# Side-chain swaps in a minibinder against a Legionella DUF1330 protein

The target was a DUF1330 domain-containing protein from Legionella.

Target sequence: MQLIELFLPVYDNNNKKIPADLFKQTYDELIDEFGGLTAYTRAPMQGFWQKENDKVVKDELIIYEVMDDHFSSKWWHNYRTCLETRFKQERLIIRTHAIKLL

Starting minibinder: MEELIEKMKEVIKTYNPEEVMSELYDVVMKYVLENDNESEIEMIVARYRKTPNGITGSLRLRTKDGKIITVRMKATDDGGKVVEMEEKLEN

The predicted pose of the binder on its target:
Amino acid sequence: MQLIELFLPVYDNNNKKIPADLFKQTYDELIDEFGGLTAYTRAPMQGFWQKENDKVVKDELIIYEVMDDHFSSKWWHNYRTCLETRFKQERLIIRTHAIKLL
Amino acid sequence: MEELIEKMKEVIKTYNPEEVMSELYDVVMKYVLENDNESEIEMIVARYRKTPNGITGSLRLRTKDGKIITVRMKATDDGGKVVEMEEKLEN
Repeated sequence: MQLIELFLPVYDNNNKKIPADLFKQTYDELIDEFGGLTAYTRAPMQGFWQKENDKVVKDELIIYEVMDDHFSSKWWHNYRTCLETRFKQERLIIRTHAIKLL
Repeated sequence: MEELIEKMKEVIKTYNPEEVMSELYDVVMKYVLENDNESEIEMIVARYRKTPNGITGSLRLRTKDGKIITVRMKATDDGGKVVEMEEKLEN
């Protein structure tokens, strides 16, 4: 089973606020696929900010977290591309790591 | 926060079981996005599951000051619907 973290910006690269409907669309897709979602709505991450320190405004990320028990690398690469278009990002960060539910 | 809770109650009254959890999330996320860095909401946990005889869902909000707001929904194929909202303060 994989824990998946999607790092979603609140503002696009033109400093325009991303419409709430896009967060709803993404939520609905992930709920339909995985049955559950955790959203961290104010989660500044110090180490992550340094990796993004090239130009990204910290404190303006929302993290969507899901659990995927039938992980497909191809599916997630395709979905990442979809989200990059939706959120107007050249690179959207998705992290995965193996977990075991007790 | 009182305005958010009132809007959530309106959604609970308005939407059918298949839509209500998504519409609750939408109301909460709009509230989060419309406020500045001082939004009270720090975490939203959502679950939605189809069961053999209906659907269940939950939405839990955690605030920075320790309030927890939980909505739980269960609807059965025979038309029964139960929605329960609970607010707890940790002091």

Every structure and change in binding described here came from a computer model's assessment of each variant, and none was measured.

## The second helix and first strand

The first round swapped L33->Q in the binder's second helix, and the ranking hardly moved. Leucine had rested against the target's A20 and F23, with a backbone hydrogen bond to K17. Glutamine kept that bond, lay against target P19 and A20, and hydrogen-bonded to the backbone of I18 and A20. New polar contacts may have offset the lost nonpolar one. The starting design remained the current lead.

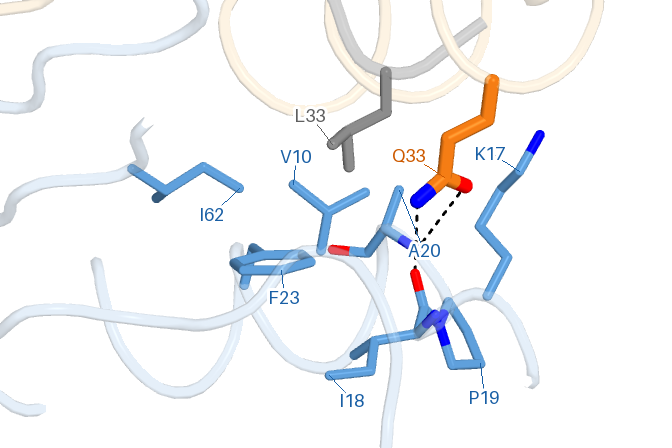
L33->Q, with the old side chain in gray, the new one in orange and target residues, including K17, I18, A20 and F23, in blue. The close-ups each come from a single predicted structure, whose polar contacts are dashed; only those that persist from model to model count as bonds in the text.

Next, S22->E, S39->K, E42->W and R47->T together made a poorer predicted binder. The binder's helical S22 had hydrogen-bonded to target K24 and D28. Glutamate lost both bonds and put a negative charge beside D28, a plausible cause of the decline, though it was not tested alone. The binder's K39, in a loop, and W42, on the first strand, only grazed the target, while T47 settled against target T38.

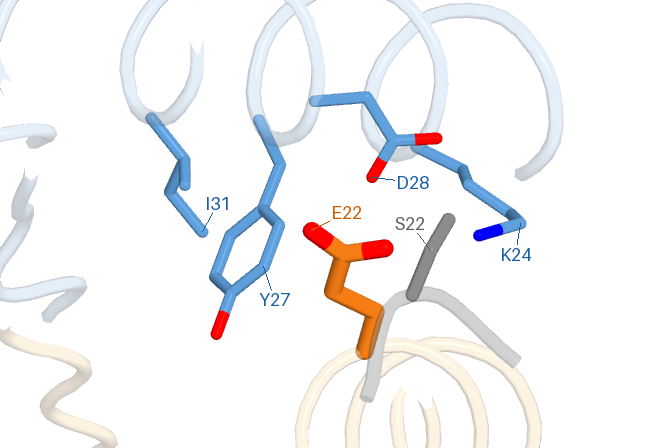
S22->E beside target K24, Y27, D28 and I31.

With E23->Q, Y25->R and E34->D in the helix and Y48->F in the strand, the design ranked far lower. The model could not place this binder reliably, so there were no new contacts to read. In the current lead, E23 formed a salt bridge with target K24, Y25 lay against target Y27 and Y64, E34 skimmed target K17, and Y48 touched target I31. Putting a charged arginine at an aromatic contact was one possible culprit among the four.

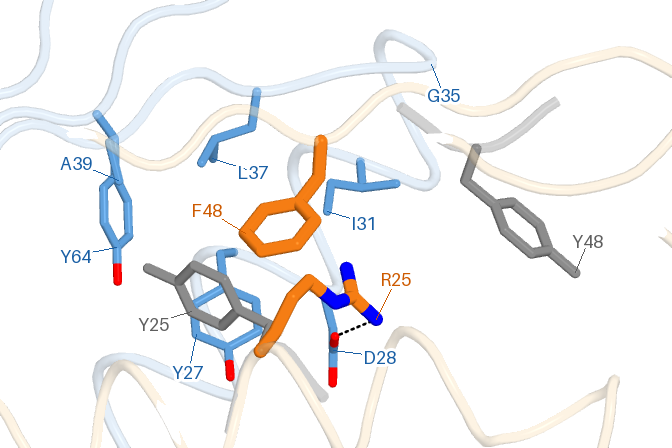
Y25->R and Y48->F, with target residues including Y27, I31 and Y64.

A round combining N35->T, E42->D, V45->N and Y48->M left predicted binding about level. At the helix end, binder T35 gained a backbone hydrogen bond to target K17. Along the strand, D42 stayed marginal, N45 met target Y40, and M48 preserved the contact with target I31 while pairing its backbone with L37. The added contacts brought no clear benefit, and the swaps were dropped.

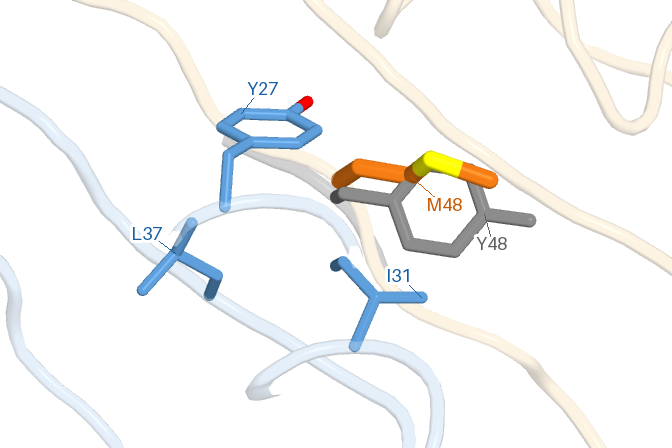
Y48->M near target Y27, I31 and L37, with the old binder overlaid on the new pose.

## The helix face opposite the target's K24 and Y27

The single swap Y25->A made the modelled interaction much weaker. The binder's tyrosine had packed against target Y27 and Y64 and hydrogen-bonded to Y64, whereas alanine reached only Y27. With nothing else changed, the loss belonged to this position. A methyl group was probably too small to fill the space against the two target rings.

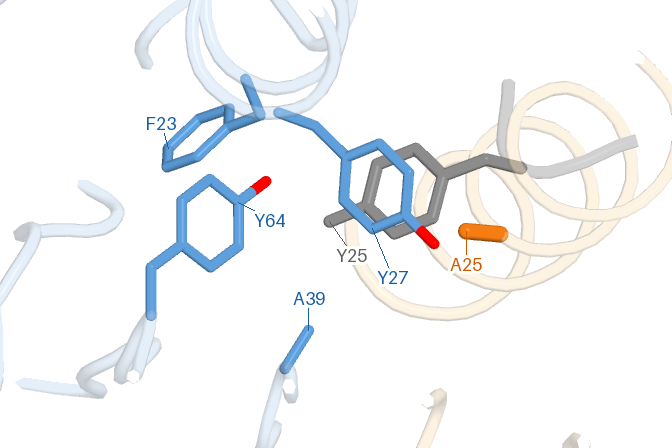
Y25->A among target F23, Y27, A39 and Y64.

Combining Y25->F, M29->Q, E42->D and R47->L also produced a far poorer predicted binder. Phenylalanine kept the contacts with target Y27 and Y64 and added A39, but had no hydroxyl to bond with Y64. Binder M29 had brushed target T41 and I62, and glutamine there hydrogen-bonded to T41 and Y64. The two strand positions stayed peripheral. Burying a polar amide can cost more than its hydrogen bonds repay, but this round could not separate that possibility from the other swaps.

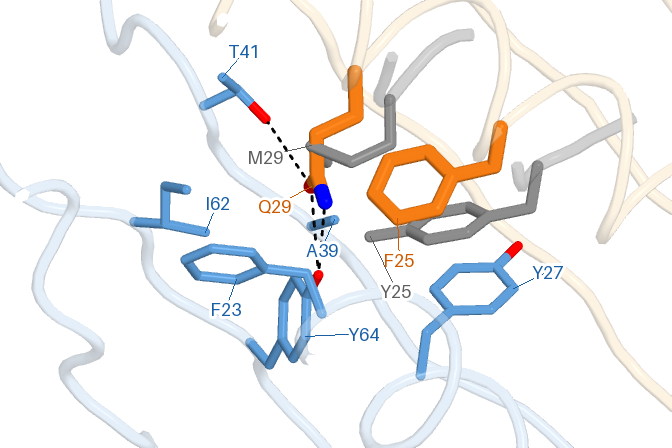
Y25->F and M29->Q, with target residues including Y27, A39, T41 and Y64.

After M21->Y alone, the design was far less likely to bind, by the model. Both methionine and tyrosine made only glancing contact with target Y27, so the contacts did not explain the result. The rigid ring may have disturbed how the helix sat within the binder.

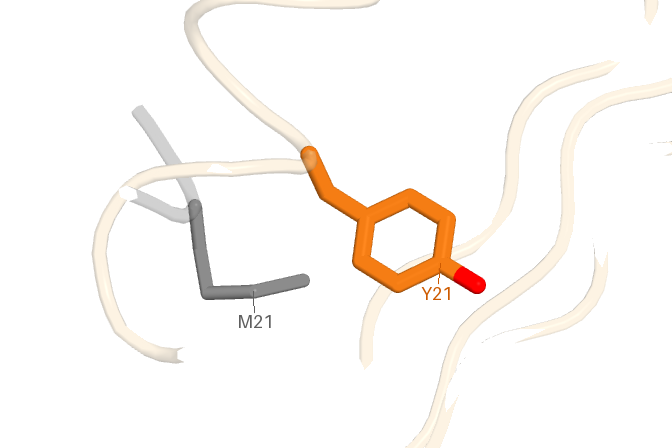
M21->Y on the binder, with no target residue near enough to be drawn.

The following round tried D26->L, and the design ranked higher. The binder's aspartate had touched target K24 but sat close to another negative charge, target D21. Leucine lay across A20, D21 and K24. It probably helped by removing the repulsion and covering the carbon-rich parts of that helix surface, which even charged side chains provide. Nearby, binder Y25 gained contact with target K24 and binder M29 with target F23, although the salt bridge from binder E23 to K24 disappeared. This variant became the current lead.

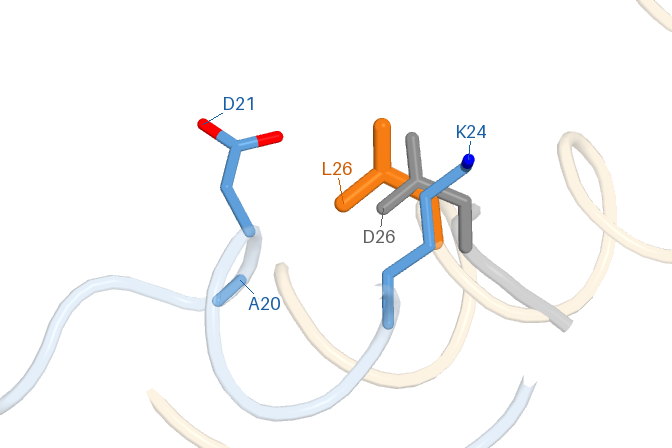
D26->L facing target A20, D21 and K24.

## The paired strands and neighbouring loops

When Y25->F, E42->I, M43->Q and A46->S were added, the modelled interaction got stronger. The binder's first strand ran along a target strand, joined backbone to backbone. I42 preserved the pairing with target T41 and the contact with R42, and Q43 lay on target T38 and Y40 as methionine had. S46 kept alanine's backbone bond to target L37 and its contact with Y27, and added a hydrogen bond to that tyrosine. On the helix, F25 gave up the hydrogen bond to target Y64 and gained contact with A39.

The serine's new bond was an attractive explanation, but no single swap could take the credit. Since Y25->F had also appeared in a much poorer variant, its effect seemed to depend on, or be outweighed by, the swaps around it. All four were carried into the current lead alongside L26.

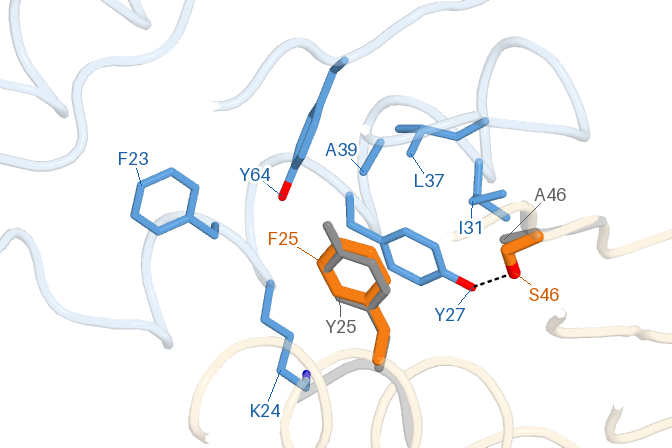
Y25->F and A46->S, with target residues including K24, Y27, L37, A39 and Y64.

Four conservative strand swaps, I42->L, I44->V, V45->L and S46->T, sent the ranking far lower. The backbone pairing with target T41, A39 and L37 survived, but the side-chain fit changed. V44 lost isoleucine's packing against target A39 and T41, L45 only skimmed target L37 and T38, and T46 hydrogen-bonded to the backbone of L37 instead of to target Y27. L42 kept the earlier contacts. Backbone pairing alone was apparently not enough, and the design was set aside.

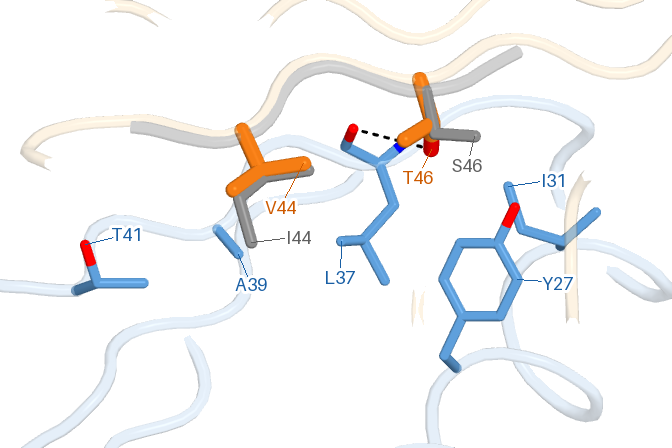
S46->T and I44->V alongside target Y27, I31, L37, A39 and T41.

In a binder loop, K64->R was expected neither to help nor to hurt. Lysine had been close to the target's positively charged R42, and arginine left the same charge there. The round therefore did not test whether removing that charge would help, and K64 stayed.

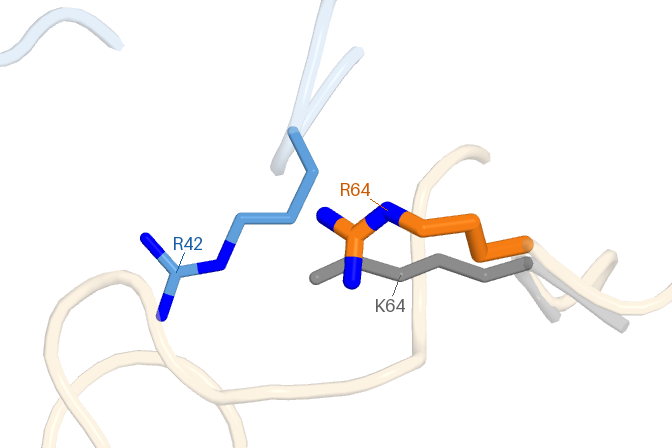
K64->R next to target R42.

The set S22->D, D36->Y, I44->W and S46->Y gave a much poorer predicted binder. In the loop before the strand, binder D36 had formed a salt bridge with target K17 while lying near the like-charged E60. Tyrosine instead spread over target V10, T41, E60 and L61, and binder W44 extended to target I62. However, D22 lost serine's hydrogen bonds and faced the negative target D28, and Y46 lost the hydrogen bond to target Y27. Those losses may have outweighed the added bulk. Both acidic replacements for S22 had now appeared in lower-ranked designs, though always in company.

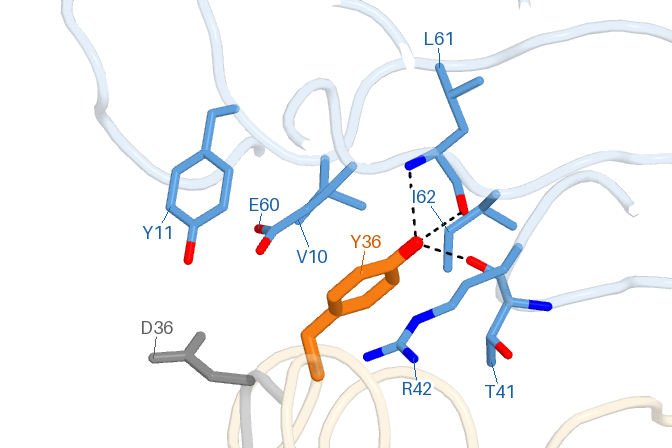
D36->Y, with target residues including V10, T41, E60 and L61.

## Where helix, loop and strand meet the target

With F25->V, V32->I, I41->V and Q43->T, the modelled interaction became far weaker. Of the target residues that phenylalanine had touched, K24, Y27, A39 and Y64, valine retained only Y27. Binder positions 32 and 41 lost their steady contacts with target T41, and T43 left target T38 and Y40. The binder shifted, and its I42 and I44 lost their backbone pairing with the target. The shrunken contact at position 25 echoed the alanine round, again suggesting a need for a large ring.

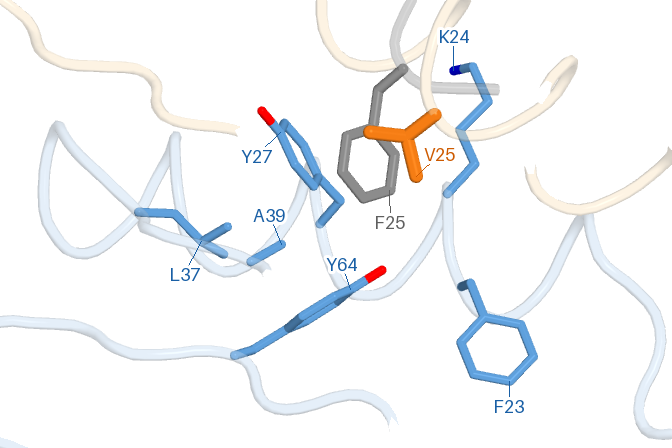
F25->V, with target residues including K24, Y27, A39 and Y64.

Swapping L33->R, D36->N, I42->A and Q43->M together was expected to hurt binding. Arginine gained a hydrogen bond to the backbone of target I18 but gave up leucine's nonpolar contacts with V10 and F23. N36 replaced the salt bridge to target K17 with a hydrogen bond. On the strand, A42 no longer paired with target T41, and M43 lay against target P44 instead of T38 and Y40. The binder shifted here too, perhaps because its helix end and strand were loosened at once. The current lead was unchanged.

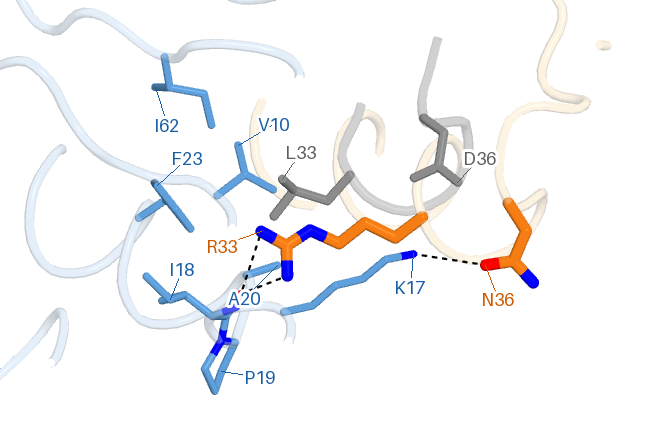
L33->R and D36->N, with target residues including V10, K17, I18, A20 and F23.

## Beside the target's T38 and T41

On its own, V45->I ranked about even with the current lead. The binder's valine had rested on target T38, whereas isoleucine only brushed L37 and T38. Both side chains branch close to the backbone and suit a strand, and the looser contact seemed to matter little.

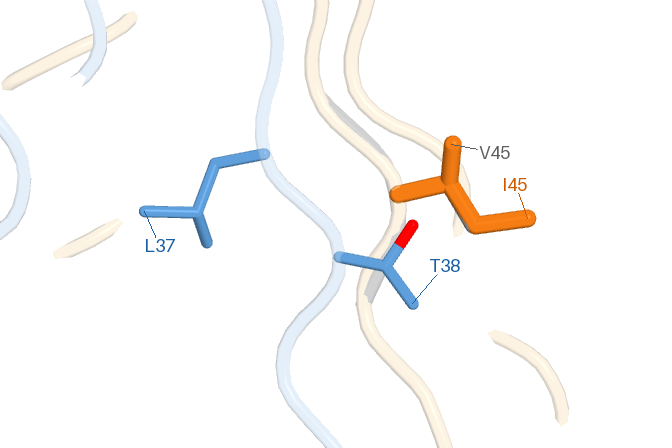
V45->I beside target L37 and T38.

Going smaller with V45->A likewise made no real difference to predicted binding. Alanine also made only light contact with target L37 and T38. Since both a larger and a smaller residue were tolerated, valine's packing on T38 probably contributed little. Neither swap was kept.

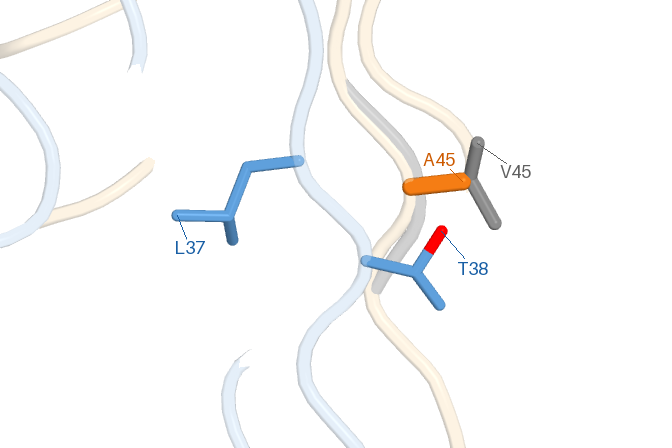
V45->A opposite target L37 and T38.

The loop swap I41->V left the design about as likely to bind, by the model, and was not adopted. Both residues hydrogen-bonded to target T41 through the binder's backbone, which need not depend on an extra side-chain carbon. This suggested that I41->V alone had not caused the large drop when it accompanied F25->V.

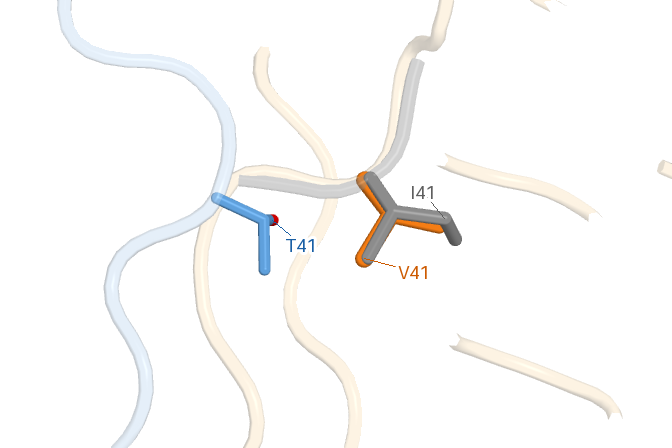
I41->V next to target T41.

## The whole interface

The best design carried Y25->F, D26->L, E42->I, M43->Q and A46->S, and it ranked far higher than the start, with a confidently predicted interface.

Final minibinder: MEELIEKMKEVIKTYNPEEVMSELFLVVMKYVLENDNESEIIQIVSRYRKTPNGITGSLRLRTKDGKIITVRMKATDDGGKVVEMEEKLEN

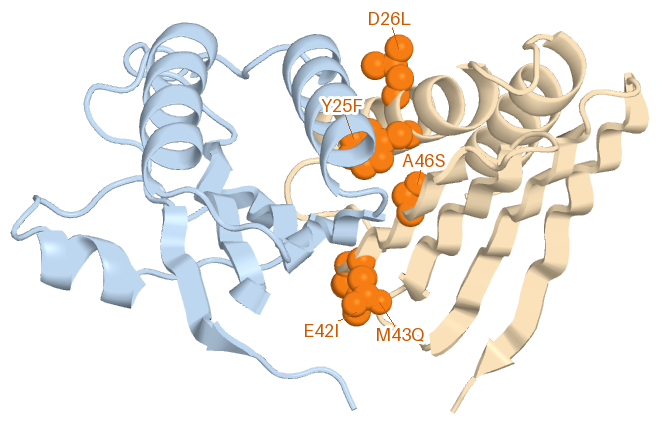
The final complex, with the target in pale blue, the binder in pale orange and side chains that differ from the start as orange spheres.

The predictions favored a binder that held this target with both a helix and a strand. On the binder's helix, the clearest preferences were an aromatic ring at 25, against target Y27 and Y64, and leucine over aspartate at 26, near target D21. With less direct evidence, they favored a small neutral hydrogen-bonding residue at 22 and nonpolar side chains at 29 and 33 over target F23, although glutamine was tolerated at 33.

Along the binder's strand, the favored arrangement paired the backbones of 42, 44, 46 and 48 with target T41, A39, L37 and G35. It had isoleucines at 42 and 44 and a serine at 46 whose hydroxyl reached target Y27, though these were tested only in groups. Binder positions 41 and 45 accepted modest changes in size.

The predictions argued against a small residue at binder position 25, an acid facing target D21 or D28, tyrosine in place of binder M21, and combinations that loosened the strand's pairing or side-chain fit, even when they added contacts elsewhere.